The target is general odorant-binding protein 68-like from Uranotaenia lowii.

Target sequence: MLTNVVLSLLPLVVLANEKECINLRDYVNEDEKCCSMPLGLPEESFGACVKSAEQQVPDKNMDSLLDCAYECYFKGLGIVTGTTVQMDKIKKYMEKLEGNARILNILAWEACDQSKSTLLKAVKWQTHKCNTFPRKMQDCVELVIDRNCPPNHFDDKREICRKLRSGLPPCYATDQNRS

Starting minibinder sequence: MKKSLAELLKEIEGMSKEEKRKALWEYFKENPEAKFSTFGQLYLSDNPEEFLEVFEEANKQAKKKLGIK

Co-folded model of the target and the binder:
Amino acid sequence: MLTNVVLSLLPLVVLANEKECINLRDYVNEDEKCCSMPLGLPEESFGACVKSAEQQVPDKNMDSLLDCAYECYFKGLGIVTGTTVQMDKIKKYMEKLEGNARILNILAWEACDQSKSTLLKAVKWQTHKCNTFPRKMQDCVELVIDRNCPPNHFDDKREICRKLRSGLPPCYATDQNRS
Amino acid sequence: MKKSLAELLKEIEGMSKEEKRKALWEYFKENPEAKFSTFGQLYLSDNPEEFLEVFEEANKQAKKKLGIK
């Protein structure tokens, strides 16, 4: 009898906390991450890959543009071709990083690569000429790094970052479909 | 252009997904060095729920290797 009352109170407290989610619109910023750790990949070729992708994406679809840009970028770096991840080459790029930055980047790439069969099943491919897998790998790696960011690299001053650290889920695009 | 990506996304927030895509396309044409944050990319994705499930699996594996919960 008393155990049932305690269990009822616990779900109510959890539900009140779980209704809050991270509104991705408030976090969308091209250069502001909650984790200040470097990602270790050379960045100078990305812009050229965006320009190349514009020639392949005539319909102005942003997802297709980013798919093509990341495919070009990772292929040019030699780290992802098709669905093949070259962990040895990724680790070589990460040699420029020190300490926790190197460790977390390598582990993020390994964890995302180990989940790629699930990623390939869960992601619906758009009808376009470029492979989405490179962009989704990039997304996975960055999210793993953000969620496992060491405290000395984590921005505790922004509310959205404190929400990310607390484990709040992102609100989905139609955030009314989740409660 | 002085407008940041974050400022652009706020301006277009009420637009349709197609209108947002066109505005972002024009922004990246003028700013090819800019990178779109992972959360911004997920916000505009057609299938964010399926990707987030895969991300949580990968995150669990990373935490296990790091020795944290």
């Amino acid at each position: 009898m008393l155990t049932n009352v305690v269990l009822s109170l616990l779900p109510l407290v959890v539900l009140a906390n779980e209704k809050e989610c991270i509104n991705l619109r408030d976090y969308v910023n091209e250069d502001e991450k909650c984790c200040s750790m470097p990602l270790g990949l050379p960045e100078e070729s990305f812009g050229a890959c965006v320009k190349s992708a514009e020639q392949q994406v005539p319909d102005k679809n942003m997802d297709s543009l980013l798919d093509c840009a990341y495919e070009c970028y990772f292929k040019g770096l030699g780290i992802v071709t098709g669905t093949t991840v070259q962990m040895d080459k990724i680790k070589k790029y990460m040699e420029k990083l020190e300490g926790n930055a190197r460790i977390l980047n390598i582990l993020a790439w390994e964890a995302c690569d180990q989940s790629k069969s699930t990623l390939l099943k869960a992601v619906k491919w758009q009808t376009h000429k470029c492979n989405t897998f490179p962009r989704k790998m990039q997304d996975c790696v960055e999210l793993v790094i953000d969620r496992n960011c060491p405290p000395n690299h984590f921005d505790d001053k922004r509310e959205i970052c404190r929400k990310l650290r607390s484990g709040l889920p992102p609100c989905y695009a139609t955030d009314q479909n989740r409660s | 252009m002085k407008k940041s990506l974050a400022e652009l996304l706020k301006e277009i927030e009420g637009m349709s997904k197609e209108e947002k895509r066109k505005a972002l396309w024009e922004y990246f044409k003028e700013n090819p060095e800019a990178k779109f944050s992972t959360f911004g990319q997920l916000y505009l994705s057609d299938n964010p729920e399926e990707f987030l499930e895969v991300f949580e699996e990968a995150n669990k594996q990373a935490k296990k290797k790091l020795g944290i919960k």

All structures and outcomes here are computed rather than measured, with each change judged by how its predicted interface scores.

## Variant 1: p.Phe51Val

The starting design is the first template, and p.Phe51Val, in its fourth helix, scores about level with it. Phe51 rests against target Lys136, Asp139, Cys140 and Leu143, whereas valine only grazes Lys136 and the patch around Ala122. The large ring appears dispensable, but without a gain the template stays as it is.

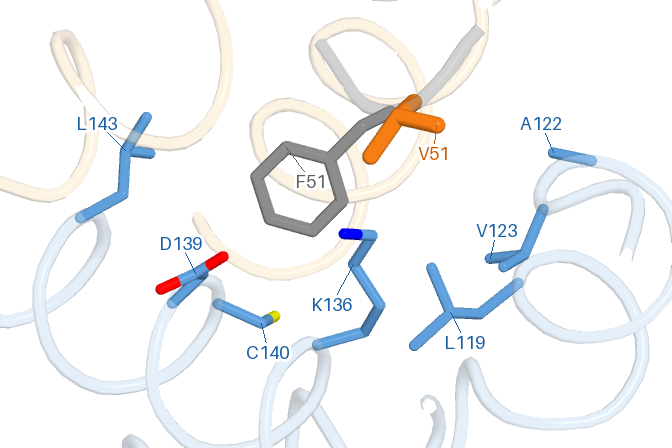
The p.Phe51Val change near target Lys136, Asp139 and Leu143, with the old side chain gray, the new one orange and target residues blue. In every panel, a dashed line is a polar contact in that particular model; only those that persist from model to model count as bonds in the text.

## Variant 2: p.Lys65Tyr

Near the end of helix 4, p.Lys65Tyr scores below the template. Lys65 lies against target Leu107 and forms a salt bridge with Glu110. Tyrosine replaces a flexible, charged chain with a bulky neutral ring, but the variant cannot be placed reliably, leaving the cause open.

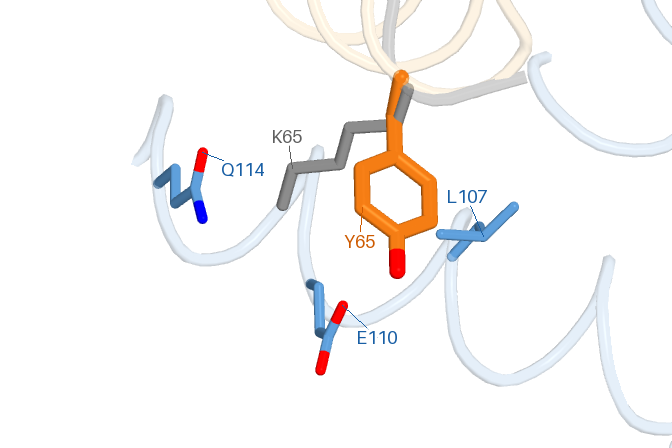
The p.Lys65Tyr change beside target Leu107, Glu110 and Gln114.

## Variant 3: p.Ser37Asn

The loop change p.Ser37Asn also scores below the template. Ser37 only brushes target Glu30, and the new binding geometry is uncertain, so contacts do not explain the loss.

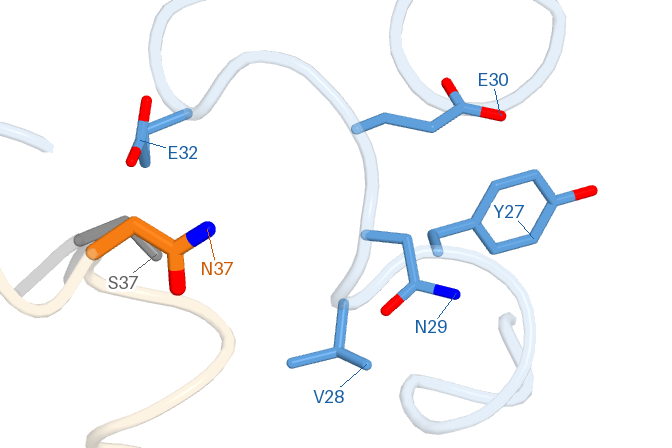
The p.Ser37Asn change near target Val28, Glu30 and Glu32.

## Variant 4: p.Phe39Tyr

With p.Phe39Tyr in helix 3, the design falls below the template. Phe39 nestles against target Leu24 and Leu164. No dependable arrangement emerges for tyrosine, but its added hydroxyl is plausibly costly to bury among leucines, whose side chains offer no hydrogen bond.

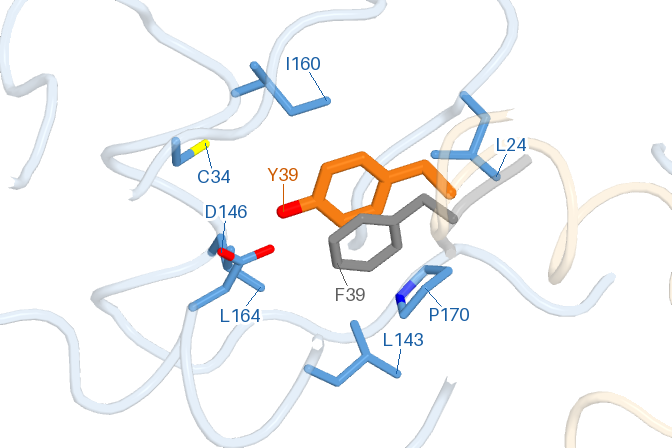
The p.Phe39Tyr change among target Leu24, Leu143 and Leu164.

## Variant 5: p.Arg21His and p.Trp25Gln

Together in helix 2, p.Arg21His and p.Trp25Gln score below the template. Arg21 touches target Met62, while Trp25 spreads across target Glu54, Val57, Lys60 and Leu65. Losing that broad ring may matter, but the new contacts are uncertain and neither change is tested alone.

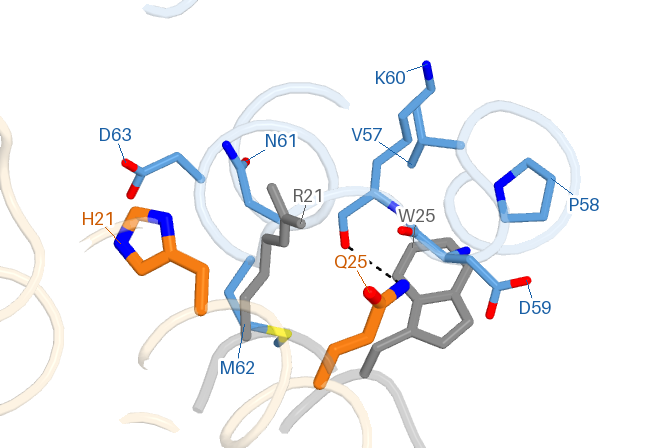
The p.Arg21His and p.Trp25Gln changes near target Val57, Lys60 and Met62.

## Variant 6: p.Phe51Asn

Back in helix 4, p.Phe51Asn scores below the template. The ring that met target Cys140 and Leu143 is gone, and the model cannot settle on a placement. Since the similarly small valine is tolerated, polarity is a likelier problem than size.

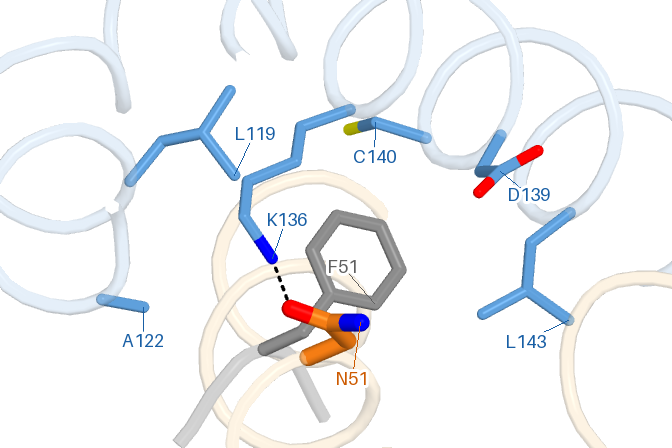
The p.Phe51Asn change near target Lys136, Cys140 and Leu143.

## Variant 7: p.Phe51Leu and p.Lys65Asn

Combining p.Phe51Leu and p.Lys65Asn in helix 4 lifts the design above the template, and both are carried forward. Leu51 stays hydrophobic and leans on target Ala122 and Lys136. Asn65 gives up the salt bridge to target Glu110 and only skims Leu107 and Gln114. Elsewhere, binder Phe28 gains contact with target Phe46 and Val50.

Neither change can take the credit alone. The salt bridge appears dispensable in this combination, hinting that tyrosine's bulk contributed to its earlier loss.

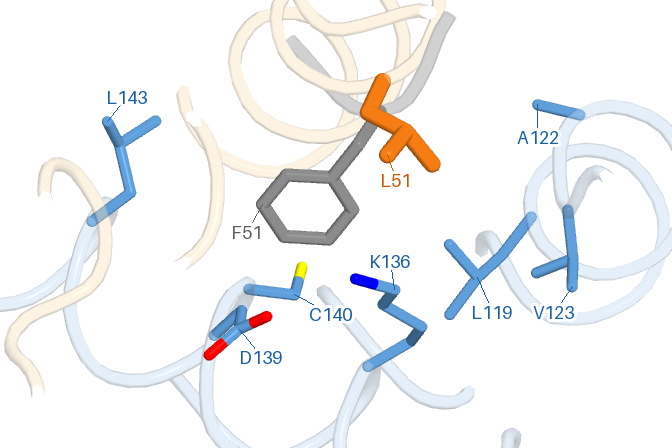
The p.Phe51Leu change near target Ala122, Lys136 and Leu143.

## Variant 8: p.Thr38Val

In helix 3, p.Thr38Val scores above the template and is kept. Valine resembles threonine in shape, with a methyl in place of the hydroxyl. It still sits against target Asp139 and Leu143, although hydrogen bonds to the Asp139 backbone and to Glu142 disappear. A nonpolar group may suit the neighboring leucine, but contacts also change farther away, including a new backbone hydrogen bond between binder Arg21 and target Met62.

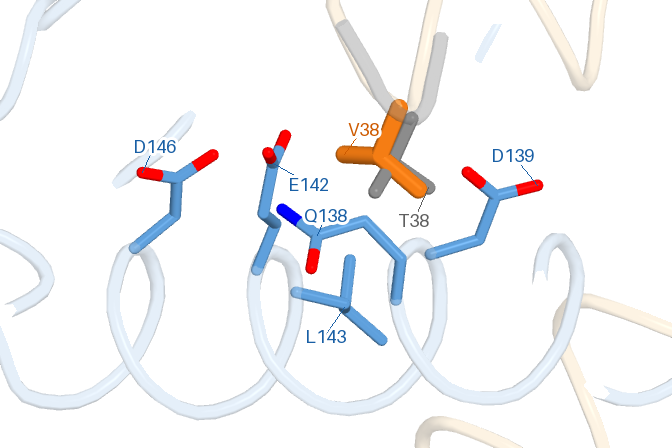
The p.Thr38Val change beside target Asp139, Glu142 and Leu143.

## Variant 9: p.Ala34Asp

The loop change p.Ala34Asp lands far below the template. Ala34 lightly touches target Glu30, whereas aspartate finds no lasting partner. The binder shifts, and its Leu24 loses contact with target Met62. Repulsion from the target's nearby glutamates is a reasonable explanation.

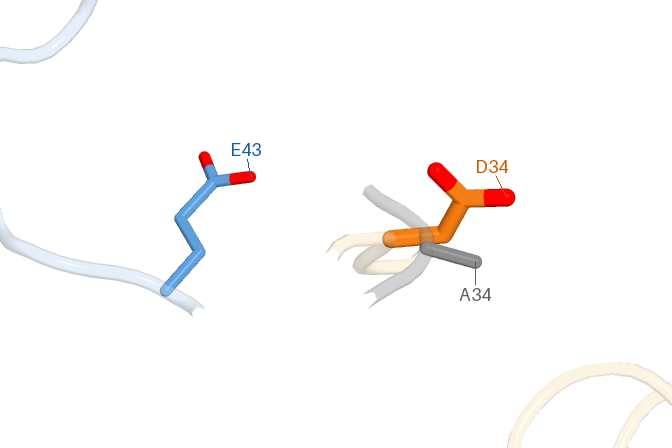
The p.Ala34Asp change near target Glu43, with the old binder overlaid on the new pose.

## Variant 10: p.Gln61Ala

Shortening a helix 4 side chain with p.Gln61Ala leaves the score essentially unchanged, and the change is not kept. Gln61 rests on target Ala111, which alanine scarcely reaches. That contact seems to contribute little, or new ones, such as binder Asn65 against target Leu107, compensate.

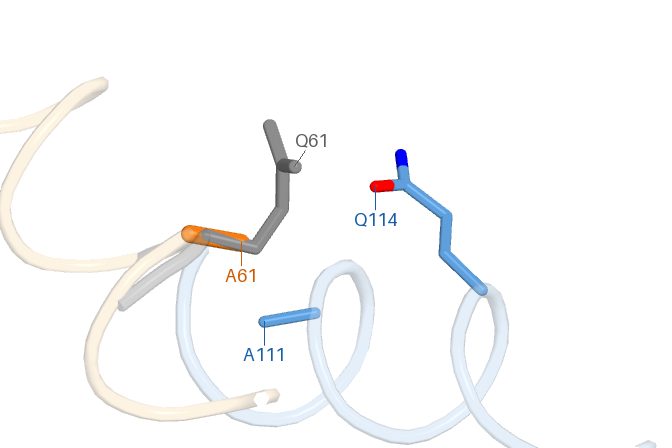
The p.Gln61Ala change beside target Ala111 and Gln114.

## Variant 11: p.Ala58Gly

One turn earlier, p.Ala58Gly scores far below the template. The Ala58 methyl fits against target Cys112, while glycine makes only glancing contact with target Ala111, Ser115, Cys140 and Val144. Removing the methyl probably leaves a gap, and glycine's flexibility may also destabilize the helix.

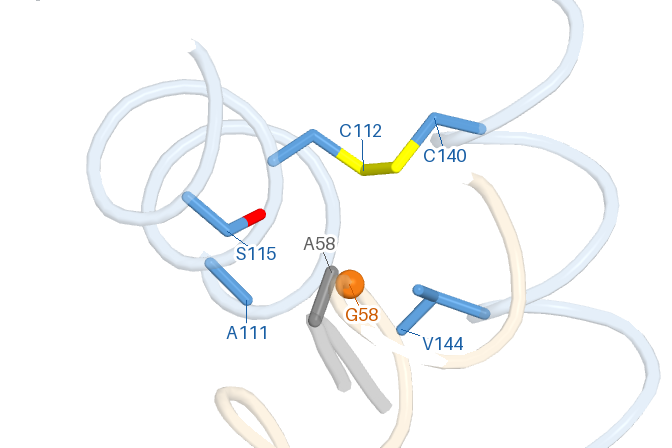
The p.Ala58Gly change among target Ala111, Cys112 and Cys140.

## Variant 12: p.Trp25Phe

The helix 2 change p.Trp25Phe scores above the template and becomes part of it. Both rings contact target Lys60, Asn61 and Leu65, but phenylalanine trades Met62 for Val57. The smaller, wholly nonpolar ring may fit better where this target loop meets a helix.

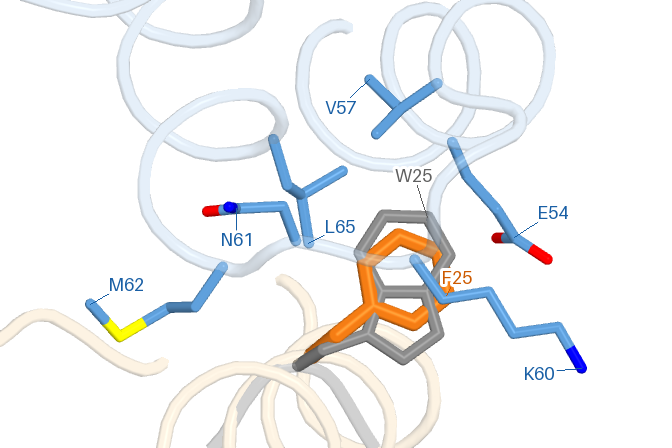
The p.Trp25Phe change among target Val57, Lys60, Asn61 and Leu65.

## Variant 13: p.Phe25Thr

At the same position, p.Phe25Thr drops far below the new template. Threonine touches target Met62 and hydrogen-bonds to the backbone of Lys60 and Met62, but loses the ring's contacts with Val57 and Leu65. The new hydrogen bonds apparently cannot repay the lost hydrophobic packing.

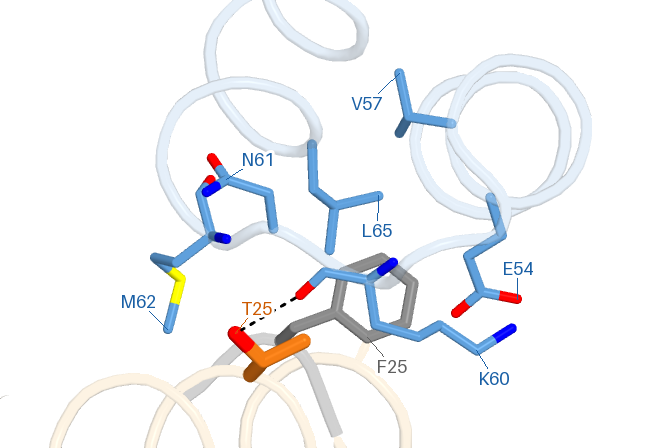
The p.Phe25Thr change near target Val57, Lys60, Met62 and Leu65.

## Variant 14: p.Gly40Met

Adding a side chain to helix 3 with p.Gly40Met gives a score below the template. Gly40 grazes target Tyr27 and Val28, and methionine reaches target Leu24. Meanwhile, binder Phe25 loses target Val57, and binder Arg21 loses its backbone bond to target Met62. Accommodating the bulk may disturb the fit elsewhere.

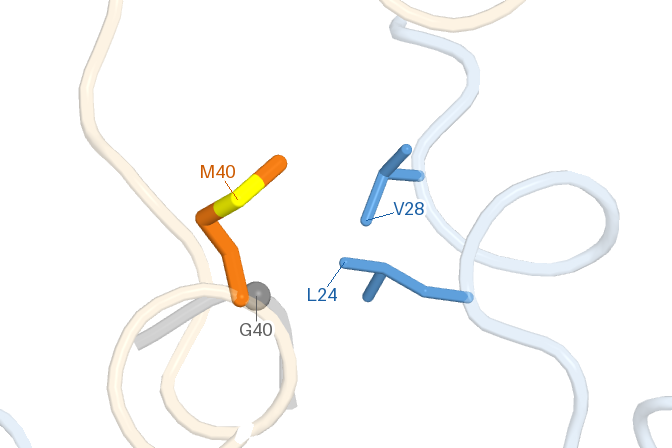
The p.Gly40Met change beside target Leu24 and Val28.

## Variant 15: p.Asn59His

In helix 4, p.Asn59His scores far below the template. Asn59 lies along target Arg147 and hydrogen-bonds to Asn148. A histidine ring may be unable to reproduce the compact amide's geometry, though the modelled complex is too uncertain to show this.

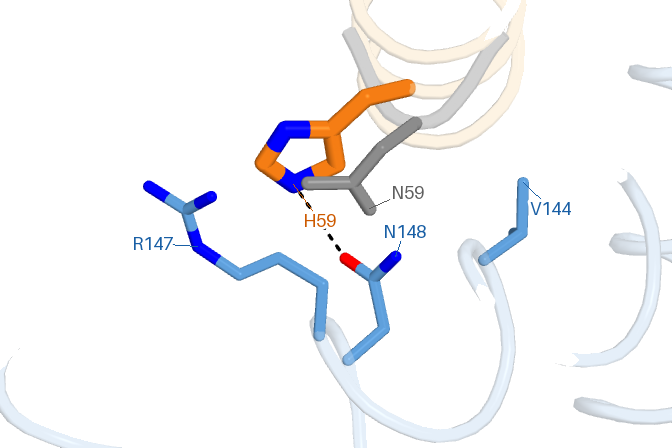
The p.Asn59His change near target Val144, Arg147 and Asn148.

## Variant 16: p.Gln41Glu

With p.Gln41Glu in helix 3, the design scores above the template and replaces it. Gln41 hydrogen-bonds to target Arg135, while glutamate, similar in shape but negatively charged, forms salt bridges with both Arg135 and Lys136. It remains against target Asp139, so attraction to the basic pair presumably outweighs that repulsion.

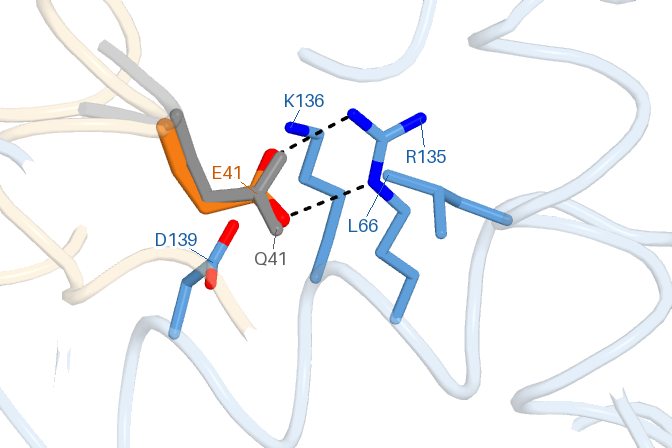
The p.Gln41Glu change beside target Arg135, Lys136 and Asp139.

## Variant 17: p.Leu51Val and p.Leu66Phe

The helix 4 pair p.Leu51Val and p.Leu66Phe falls far below the template. Valine loses leucine's light touch on target Ala122 and Lys136. Phe66 keeps contact with target Leu107 and adds Ile103, while binder Asn47 and Glu50 both lose target Ala122. The earlier tolerance of Val51 casts suspicion on Phe66, but that was a different template, so the effects cannot be separated.

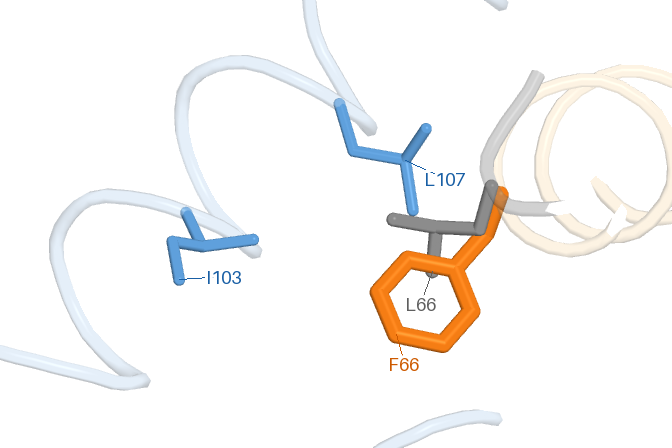
The p.Leu66Phe change beside target Ile103 and Leu107.

## Variant 18: p.Val38Thr

Restoring threonine in helix 3 with p.Val38Thr scores on a par with the template, so valine stays. Both residues contact target Asp139 and Leu143 and bond through their backbone to Glu142, and threonine adds a hydrogen bond to the Asp139 backbone. Valine's earlier advantage therefore seems to depend on the surrounding sequence.

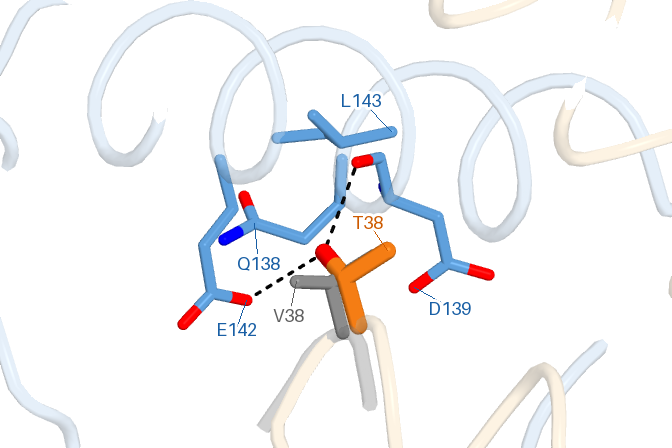
The p.Val38Thr change beside target Asp139, Glu142 and Leu143.

## The best design and what the target favors

Variant 16 is the best overall and scores far above the start, with a confidently predicted interface. It carries p.Trp25Phe, p.Thr38Val, p.Gln41Glu, p.Phe51Leu and p.Lys65Asn.

Final sequence: MKKSLAELLKEIEGMSKEEKRKALFEYFKENPEAKFSVFGELYLSDNPEELLEVFEEANKQAKKNLGIK

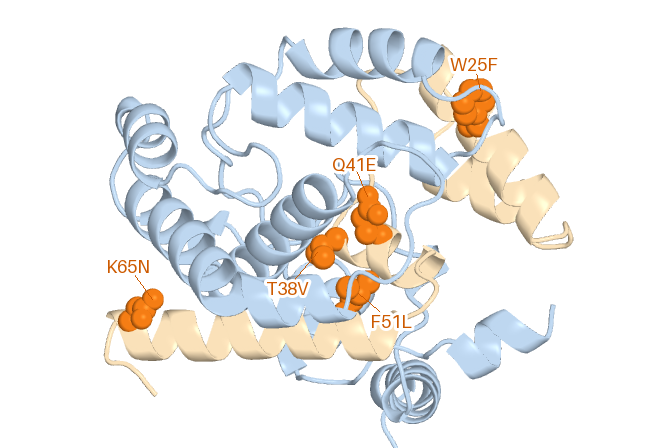
The final complex, with the target pale blue, the binder pale orange and side chains that differ from the start as orange spheres.

The predictions favor a binder that spreads close nonpolar contact across helices 2, 3 and 4. Position 25 does best with an aromatic ring, preferably phenylalanine, against target Val57, Lys60 and Leu65. Phenylalanine at 39 suits target Leu24 and Leu164, and alanine at 58 fits against target Cys112. Among polar contacts, the predictions favor glutamate at 41, facing target Arg135 and Lys136, and asparagine at 59, facing target Asn148.

Other binder positions allow more freedom: valine or threonine at 38, glutamine or alanine at 61, and a hydrophobic residue at 51, where leucine is favored together with Asn65. The predictions disfavor threonine at 25, aspartate at 34, asparagine at 37 or 51, tyrosine at 39 or 65, methionine at 40, glycine at 58 and histidine at 59, as well as the pairs His21 with Gln25 and Val51 with Phe66.